User: The target is a rubrerythrin diiron-binding domain-containing protein.

Target sequence: MTIRGIDLAALTLMDALDLAILVEDEAMERYEEFAFQMEQHRTPEAAKFFRYMIENEAKHGRDLRARRELDFRDAPSRVNAAMIWDVEAPDYDAARAFMTPRRAMEAALAAEIKAHAFFEGALASIQDPAVAALFVELRDEERQHQALVRAELDKLPPDGPLDDEDFVDPPAAVD

Starting minibinder sequence: GVEELFEEFLEFLDKGPTKEEIREYIKYFKKEAKEKGLEKELRSFIEFLEDMLEYIGILSEEDFRETIKFIVEFFYELLKR

Computed backbone of the complex, before any changes:
């Protein structure tokens, strides 16, 4: 079974670890962009949350890289970013100019949901028990990330002028 | 079969439905899957659709629709083979 050049049934642990590292790197880059946007728009509480998520992703990426190095050392990767770009949610790039804390959290949540669906949906096709265990681990981590983003969303004001017509400052709204 | 159900779902999504229209379509899809005897084959997909219903009050129209479309397309690819 092949999706975007990935043969799930033949997926090895090395390829699965390299795929997981790419997914973590893409997620970390996404959170870096959100943190930068929140800092530029002087929304420090949201920036702090995204900085926390960056550290979370970086820690998991280091753990995956250590596992990859332990078992496979310098064996060349056989996976690439094009294999995972469908898991990415590029919608936050389109809304970049007026990214409110709520819109950034919603985009983050949508991306985490897509990552969860990828690991969960792929499990039926995974043959190698070690790969299946890794995908379960990654699925469960994506569910935890969803919960963290949802908890942060709950701190934001309910429906209001925050995200429908205007951001607070007129120059940002005009762009 | 399965292919027909997924193709109908994608055609529906391409029309730009609201979150409430998608909620109602998920109920319809579950009913059709049951009537066609496809619940076992589609169990994981249906469970994911039910989980998505929890996000209706959280995600914007655009994010919800795009996320549902991703999930439908991904599971269609998995089940087509």
């Amino acid at each position: 079974m092949t999706i975007r050049g990935i043969d799930l049934a033949a997926l090895t642990l090395m390829d699965a670890l390299d795929l997981a590292i790419l997914v973590e790197d893409e997620a970390m880059e996404r959170y870096e962009e959100f943190a930068f946007q929140m800092e530029q728009h002087r929304t420090p509480e949201a920036a702090k949350f995204f900085r926390y998520m960056i550290e979370n992703e970086a820690k998991h990426g280091r753990d995956l890289r250590a596992r990859r190095e332990l078992d496979f050392r310098d064996a060349p990767s056989r996976v690439n970013a094009a294999m995972i770009w469908d898991v990415e949610a590029p919608d936050y790039d389109a809304a970049r100019a007026f990214m409110t804390p709520r819109r950034a959290m919603e985009a983050a949540l949508a991306a985490e949901i897509k990552a969860h669906a990828f690991f969960e949906g792929a499990l039926a096709s995974i043959q190698d028990p070690a790969v299946a265990a890794l995908f379960v681990e990654l699925r469960d981590e994506e569910r935890q990330h969803q919960a963290l983003v949802r908890a942060e969303l709950d701190k934001l004001p309910p429906d209001g002028p925050l995200d429908d017509e205007d951001f607070v400052d007129p120059p940002a709204a005009v762009d | 079969g399965v292919e027909e159900l997924f193709e109908e779902f994608l055609e529906f999504l391409d029309k730009g439905p609201t979150k409430e229209e998608i909620r109602e379509y998920i109920k319809y899809f579950k009913k059709e899957a049951k009537e066609k005897g496809l619940e076992k084959e589609l169990r994981s997909f249906i469970e994911f659709l039910e989980d998505m219903l929890e996000y209706i009050g959280i995600l914007s129209e655009e994010d919800f629709r795009e996320t549902i479309k991703f999930i439908v397309e991904f599971f269609y690819e998995l089940l087509k083979r």

Advisor: All structures and outcomes discussed here are computed predictions, untested by experiment.

User: Is there any binding benefit from mutating the binder's tyrosine 55 to glutamate and phenylalanine 70 to valine?

Advisor: None; the pair is a predicted liability. Tyr55 lies against target Leu109, Ile113 and Arg150 and hydrogen-bonds to Gln146, whereas Glu55 makes only a backbone hydrogen bond to Arg150. Val70 keeps target Lys114 but loses Asp86 and Val87. Removing both rings probably costs too much packing.

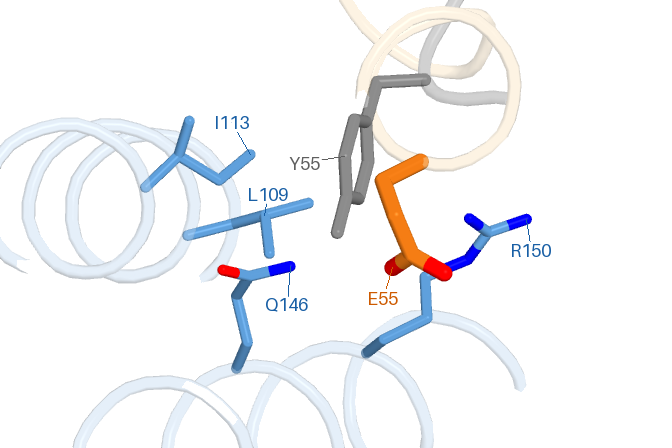
Tyrosine 55 to glutamate, with the old side chain gray, the new one orange, and target Leu109, Ile113, Gln146 and Arg150 blue. Only one of the repeated predictions is pictured each time, with dashes for its possible hydrogen bonds; the text counts only contacts that most of the models share.

User: What verdict would you give glutamate 54 to lysine, phenylalanine 70 to arginine and leucine 78 to lysine?

Advisor: Very unfavourable; predicted binding plunges, with no reliable placement of the binder. Originally, Glu54 pairs with target Arg150, Phe70 meets target Lys114, and Leu78 covers target Ile3 and Gly121. The new positive charges may bring repulsion while spoiling that packing.

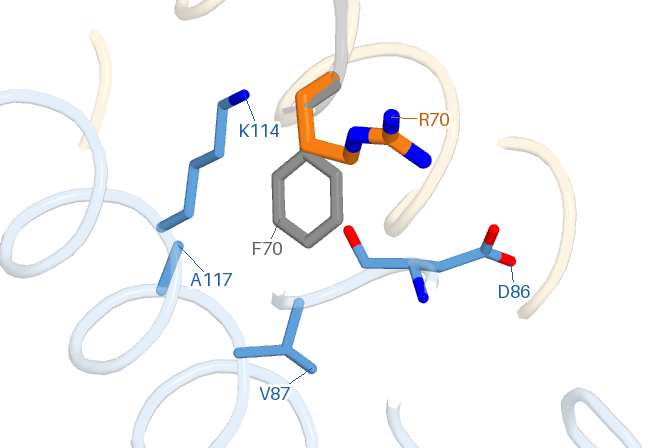
Phenylalanine 70 to arginine, overlaid on the earlier pose beside target Asp86, Val87 and Lys114.

User: Any binding penalty from phenylalanine 70 to asparagine, phenylalanine 75 to tryptophan and glutamate 77 to lysine?

Advisor: Yes, a large predicted penalty, and the new contacts are uncertain. Asn70 may be too small and polar to replace the ring, or Trp75 may crowd target Gly121, where Phe75 rests. Glu77 only grazes the target to begin with.

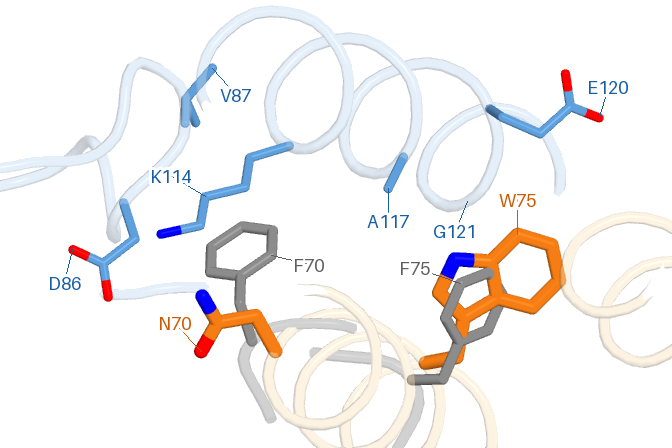
Phenylalanine 70 to asparagine and phenylalanine 75 to tryptophan, with target Val87, Lys114 and Gly121.

User: Is binding lower or higher after leucine 42 to alanine, leucine 59 to glutamate and phenylalanine 70 to lysine?

Advisor: Much lower in the prediction, with no dependable binding arrangement. Leu59 normally sits against target Glu106 and Phe70 against target Lys114, so both replacements could face like charges. Leu42 has no lasting target contact.

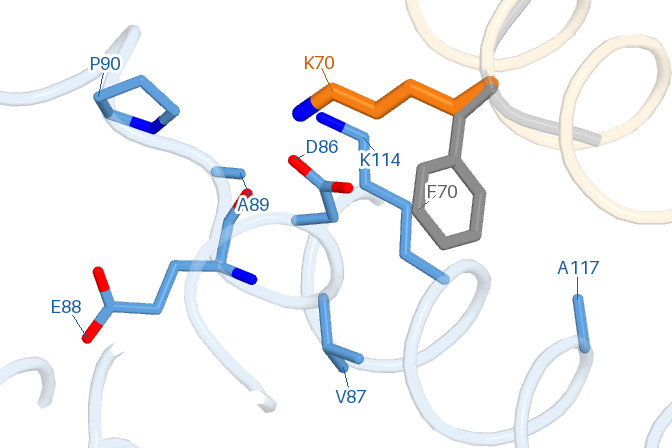
Phenylalanine 70 to lysine, overlaid on the earlier pose near target Asp86, Val87 and Lys114.

User: Suppose isoleucine 58 to methionine and threonine 67 to alanine are introduced. What happens to binding?

Advisor: It is expected to weaken greatly. In the baseline, still the starting design, Ile58 leans on target Arg150 and Thr67 on target Ile113. Both fits may suffer, but the variant's placement is too uncertain to tell.

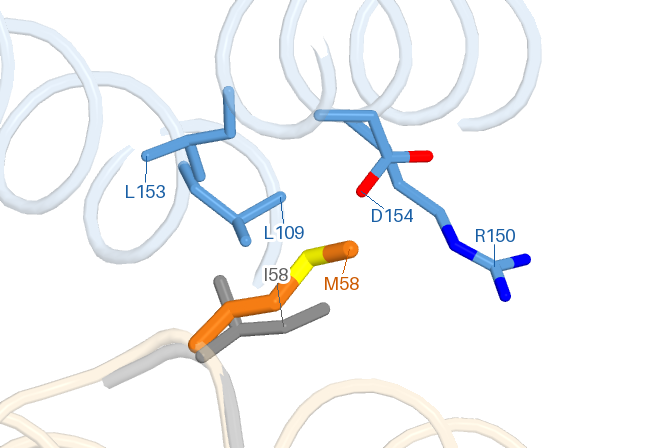
Isoleucine 58 to methionine, with target Leu109, Arg150 and Leu153.

User: Any benefit from phenylalanine 48 to proline, tyrosine 55 to phenylalanine and phenylalanine 74 to tyrosine?

Advisor: No predicted benefit, and no harm. Pro48 gives up target His116, Ala117 and Glu120. Phe55 keeps target Leu109 and Ile113 but loses Gln146 and Arg150. Tyr74's new hydrogen bond to the backbone of target Phe118, and a salt bridge from binder Asp51 to target Arg143, may compensate. The baseline stays.

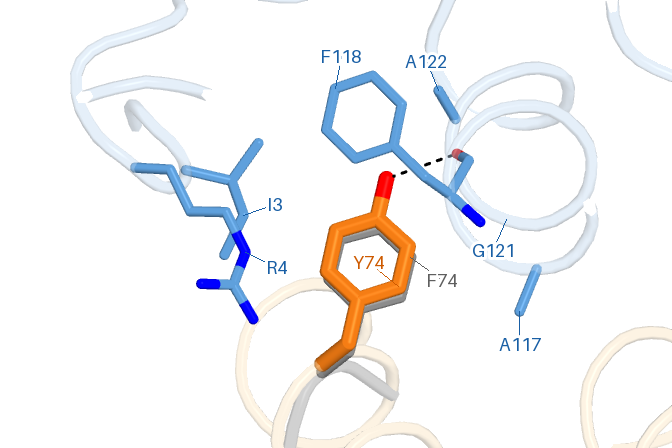
Phenylalanine 74 to tyrosine, with target Ile3, Ala117 and Phe118.

User: What is your verdict on isoleucine 58 to valine, phenylalanine 70 to tryptophan and arginine 81 to glutamine?

Advisor: Favourable; predicted binding goes up, and this becomes the baseline. Trp70 still covers target Val87 and Lys114, and its ring NH can donate the new hydrogen bond to Asp86's backbone. Val58 retains target Arg150, while Gln81 stays unengaged. Binder Glu66 gains a salt bridge to target Lys114 as binder Glu54 loses its own. Trp70 plausibly contributes, though its effect isn't isolated.

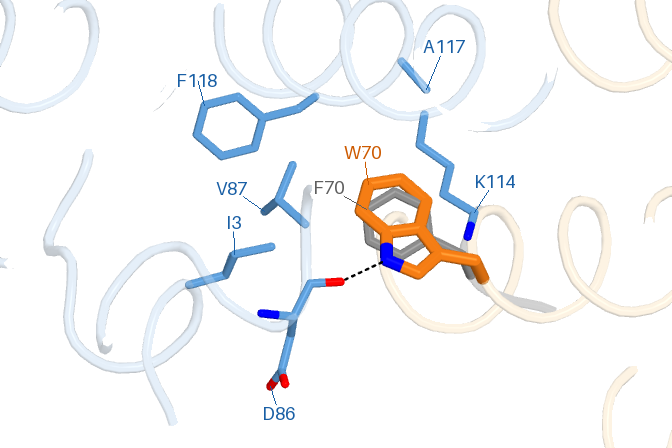
Phenylalanine 70 to tryptophan, with target Asp86, Val87 and Lys114.

User: Any penalty from glutamate 39 to asparagine, serine 44 to threonine and phenylalanine 48 to asparagine?

Advisor: None; it's a predicted bonus, and all three carry forward. Thr44 reaches target Glu120, which serine doesn't, while Asn48 only brushes the patch phenylalanine covers. Residue 39 remains off the interface. Binder Glu41 picks up target Ala124, and binder Asp51 pairs with target Arg143, so losing the bulky ring may let this helix settle differently.

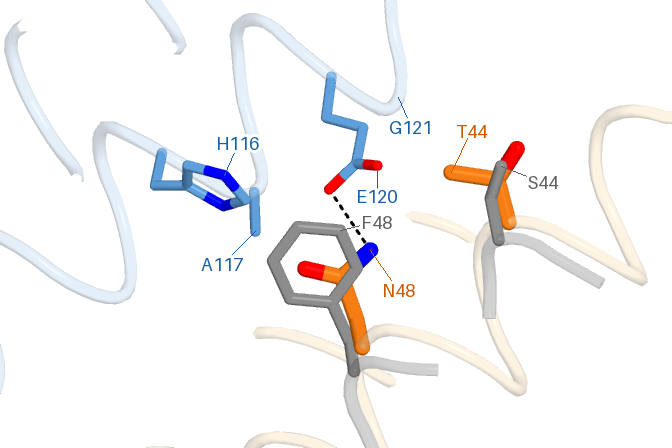
Phenylalanine 48 to asparagine and serine 44 to threonine, with target His116, Ala117 and Glu120.

User: Is binding lower or higher after leucine 59 to glutamine and glutamate 73 to aspartate?

Advisor: Far lower, as modelled. Leu59, in the loop between the contacting helices, nestles against target Glu106 and Leu109; Gln59 holds neither. Asp73 loses only a faint touch on target Trp85, making the leucine the likelier cause. Binder Glu66's salt bridge also disappears.

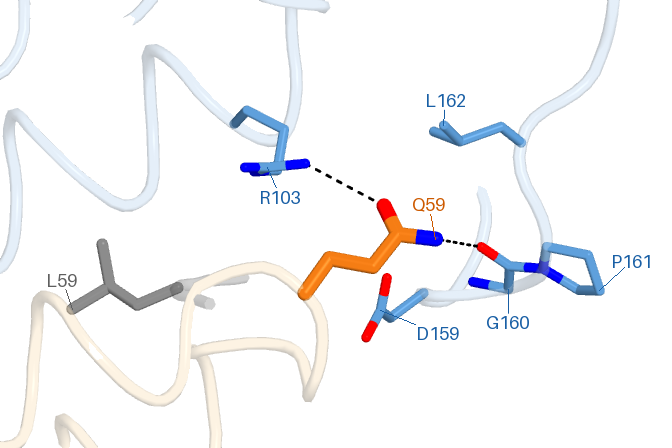
Leucine 59 to glutamine, with the old binder overlaid on the new pose near target Arg103, Asp159 and Pro161.

User: Suppose the mutations are lysine 40 to glycine, tryptophan 70 to aspartate and glutamine 81 to glutamate. What happens?

Advisor: Binding is expected to weaken sharply. Asp70 forms a salt bridge with target Lys114 but loses tryptophan's contact with Phe118, suggesting that charge pairing cannot replace the ring. Gly40 drops target Ala124 and may loosen its helix, while Glu81 loses a marginal contact.

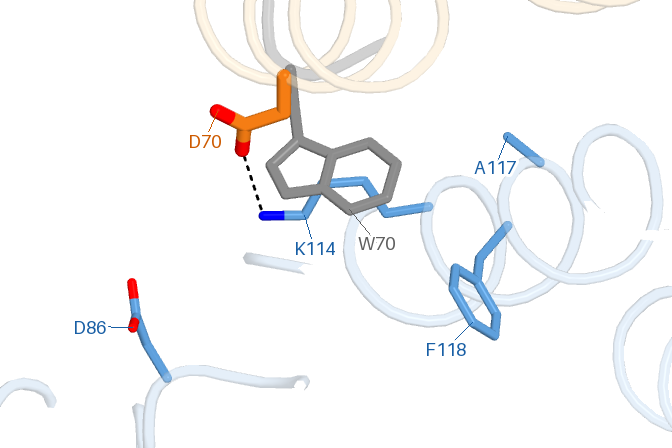
Tryptophan 70 to aspartate, with target Asp86, Lys114 and Phe118.

User: Any benefit from glutamate 41 to isoleucine and aspartate 63 to isoleucine?

Advisor: Yes, a predicted benefit, making this the baseline. Asp63 holds a negative charge near target Glu106; Ile63 packs against that glutamate instead, and binder Ser60 now hydrogen-bonds to it. Ile41 touches target Ala124 less than Glu41 does, so relief of repulsion at 63 seems the better explanation.

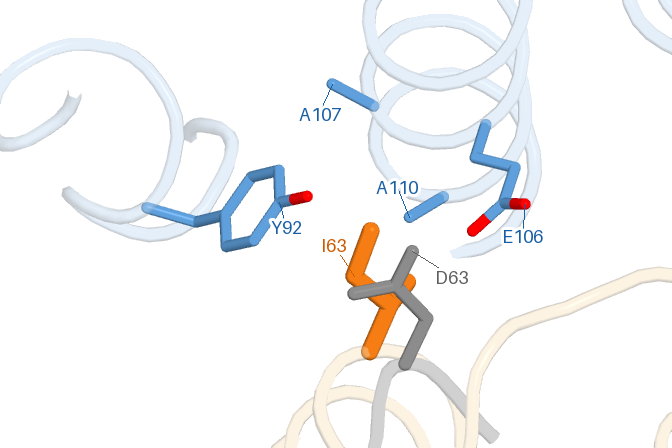
Aspartate 63 to isoleucine, with target Glu106, Ala107 and Ala110.

User: How would you judge valine 58 to aspartate, threonine 67 to methionine and phenylalanine 75 to lysine?

Advisor: Very unfavourable; computed binding falls steeply. Asp58 trades packing against target Arg150 and Leu153 for salt bridges to Arg102 and Arg150, close to negative Asp154. Met67 spreads beyond target Ile113, and Lys75 loses target Gly121. The binder shifts and sheds contacts at its residues 40 and 44, so the gains apparently cost overall fit.

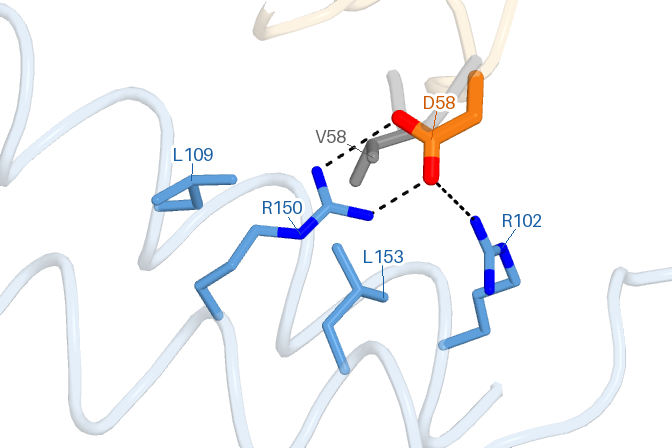
Valine 58 to aspartate, with target Arg102, Arg150 and Leu153.

User: Any penalty from glutamate 54 to glutamine, tryptophan 70 to phenylalanine and glutamine 81 to arginine?

Advisor: None predicted, and no bonus either, so the baseline holds. Phe70 lacks the hydrogen bond to target Asp86 but rests against Trp85 and Lys114, while binder residues 54 and 81 remain peripheral. An aromatic ring may matter more than that bond.

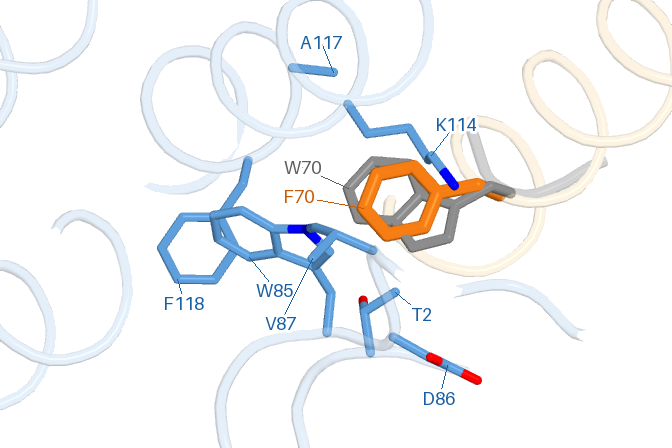
Tryptophan 70 to phenylalanine, with target Trp85, Asp86 and Lys114.

User: Is binding lower or higher after leucine 59 to phenylalanine and glutamate 77 to valine?

Advisor: Neither; it is predicted to be essentially the same, and the mutations aren't kept. Phe59 retains target Glu106 and Leu109 and adds Ala110 and Ile113, but binder Thr67 loses Ile113, perhaps an even trade. Residue 77 stays at the fringe.

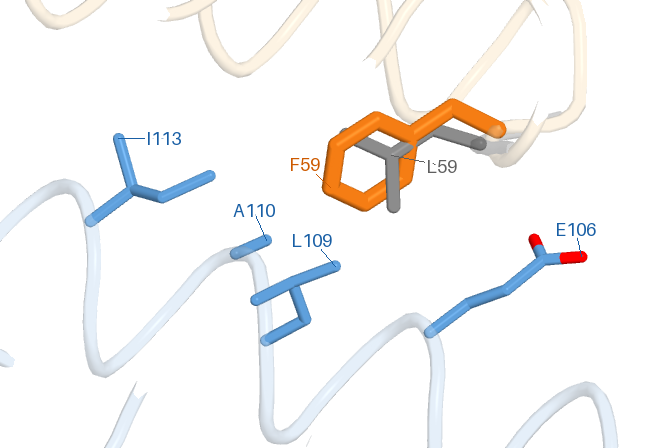
Leucine 59 to phenylalanine, with target Glu106, Leu109, Ala110 and Ile113.

User: What would happen with glutamate 66 to tryptophan, phenylalanine 74 to isoleucine and glutamate 77 to leucine?

Advisor: Predicted binding weakens. Trp66 forfeits the salt bridge to target Lys114, and Ile74 keeps target Phe118 but loses Thr2 and Ala117. Binder Trp70's hydrogen bond also goes. Any of these could matter, whereas residue 77 hardly engages either way.

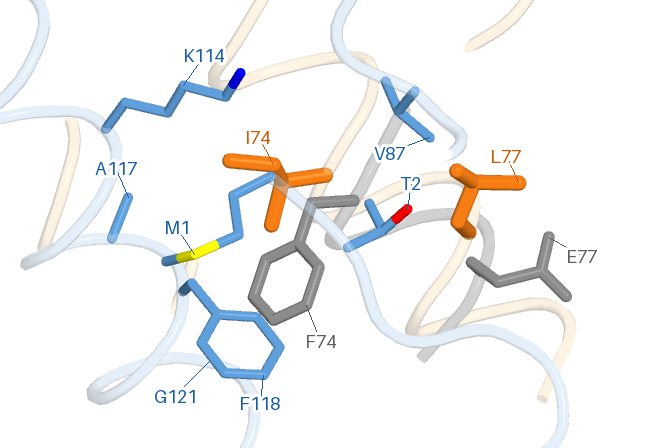
Phenylalanine 74 to isoleucine and glutamate 77 to leucine, with target Thr2, Ala117 and Phe118.

User: Any benefit from glutamate 35 to lysine, aspartate 51 to glutamate and glycine 57 to aspartate?

Advisor: Neither benefit nor harm is predicted, leaving the baseline unchanged. Asp51 has no stable partner in this baseline. The longer Glu51 reaches target Arg143 but also nears Glu120, so attraction and repulsion may cancel. Binder residues 35 and 57 remain out of contact.

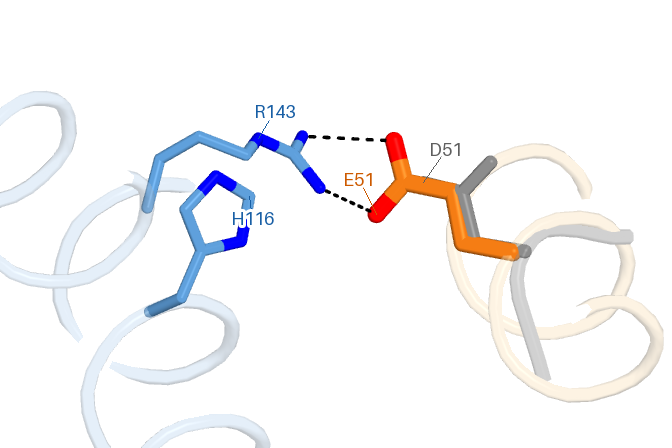
Aspartate 51 to glutamate, with target His116 and Arg143.

User: What verdict would you give isoleucine 41 to valine, leucine 59 to glutamate and tryptophan 70 to methionine?

Advisor: Strongly unfavourable; modelled binding drops a long way. Glu59 leaves target Glu106 and Leu109 and merely skims Arg103, while Met70 retains only target Lys114. Residue 41 stays marginal. The binder shifts, probably because two anchors weaken together.

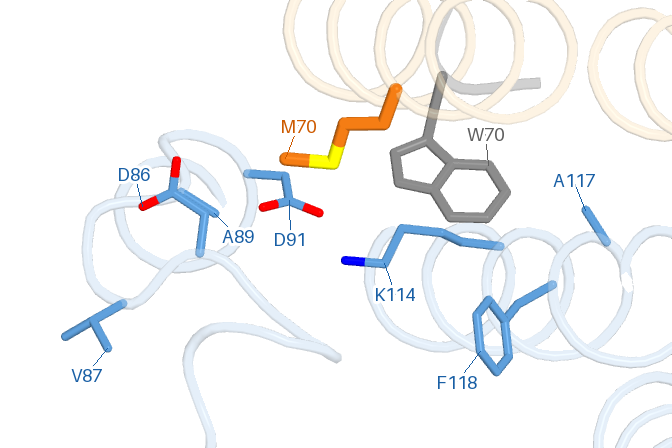
Tryptophan 70 to methionine, with target Asp86, Val87, Lys114 and Phe118.

User: Which design is best overall?

Advisor: The current baseline, predicted to bind far better than the start. It carries Asn39, Ile41, Thr44, Asn48, Val58, Ile63, Trp70 and Gln81.

Final sequence: GVEELFEEFLEFLDKGPTKEEIREYIKYFKKEAKEKGLNKILRTFIENLEDMLEYIGVLSEEIFRETIKWIVEFFYELLKQ

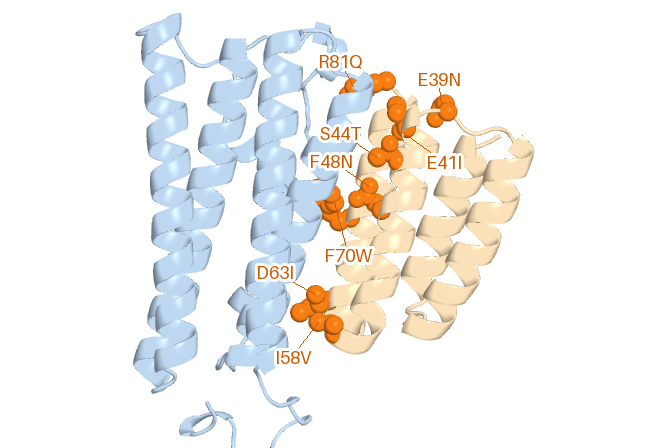
The final complex, with the target pale blue, the binder pale orange and side chains that differ from the start as orange spheres.

User: What does this target want from a binder?

Advisor: The predictions favour an aromatic residue at binder position 70 against target Lys114, and leucine or phenylalanine at 59 against target Glu106 and Leu109. They also favour rings at binder 55, over target Leu109 and Ile113, and at binder 74, over target Ala117 and Phe118. The best design keeps a branched hydrophobic residue at 58 by target Arg150, Thr67 on target Ile113, and Phe75 and Leu78 over target Gly121.

Around that core, they favour an uncharged binder residue 63 beside target Glu106, and binder Glu66 paired with target Lys114. Binder position 48 needs no ring.

They disfavour non-aromatic residues at 70, polar ones at 59, and exchanging core packing for charges, even when salt bridges form. Because the mutations come in groups, each preference remains an inference.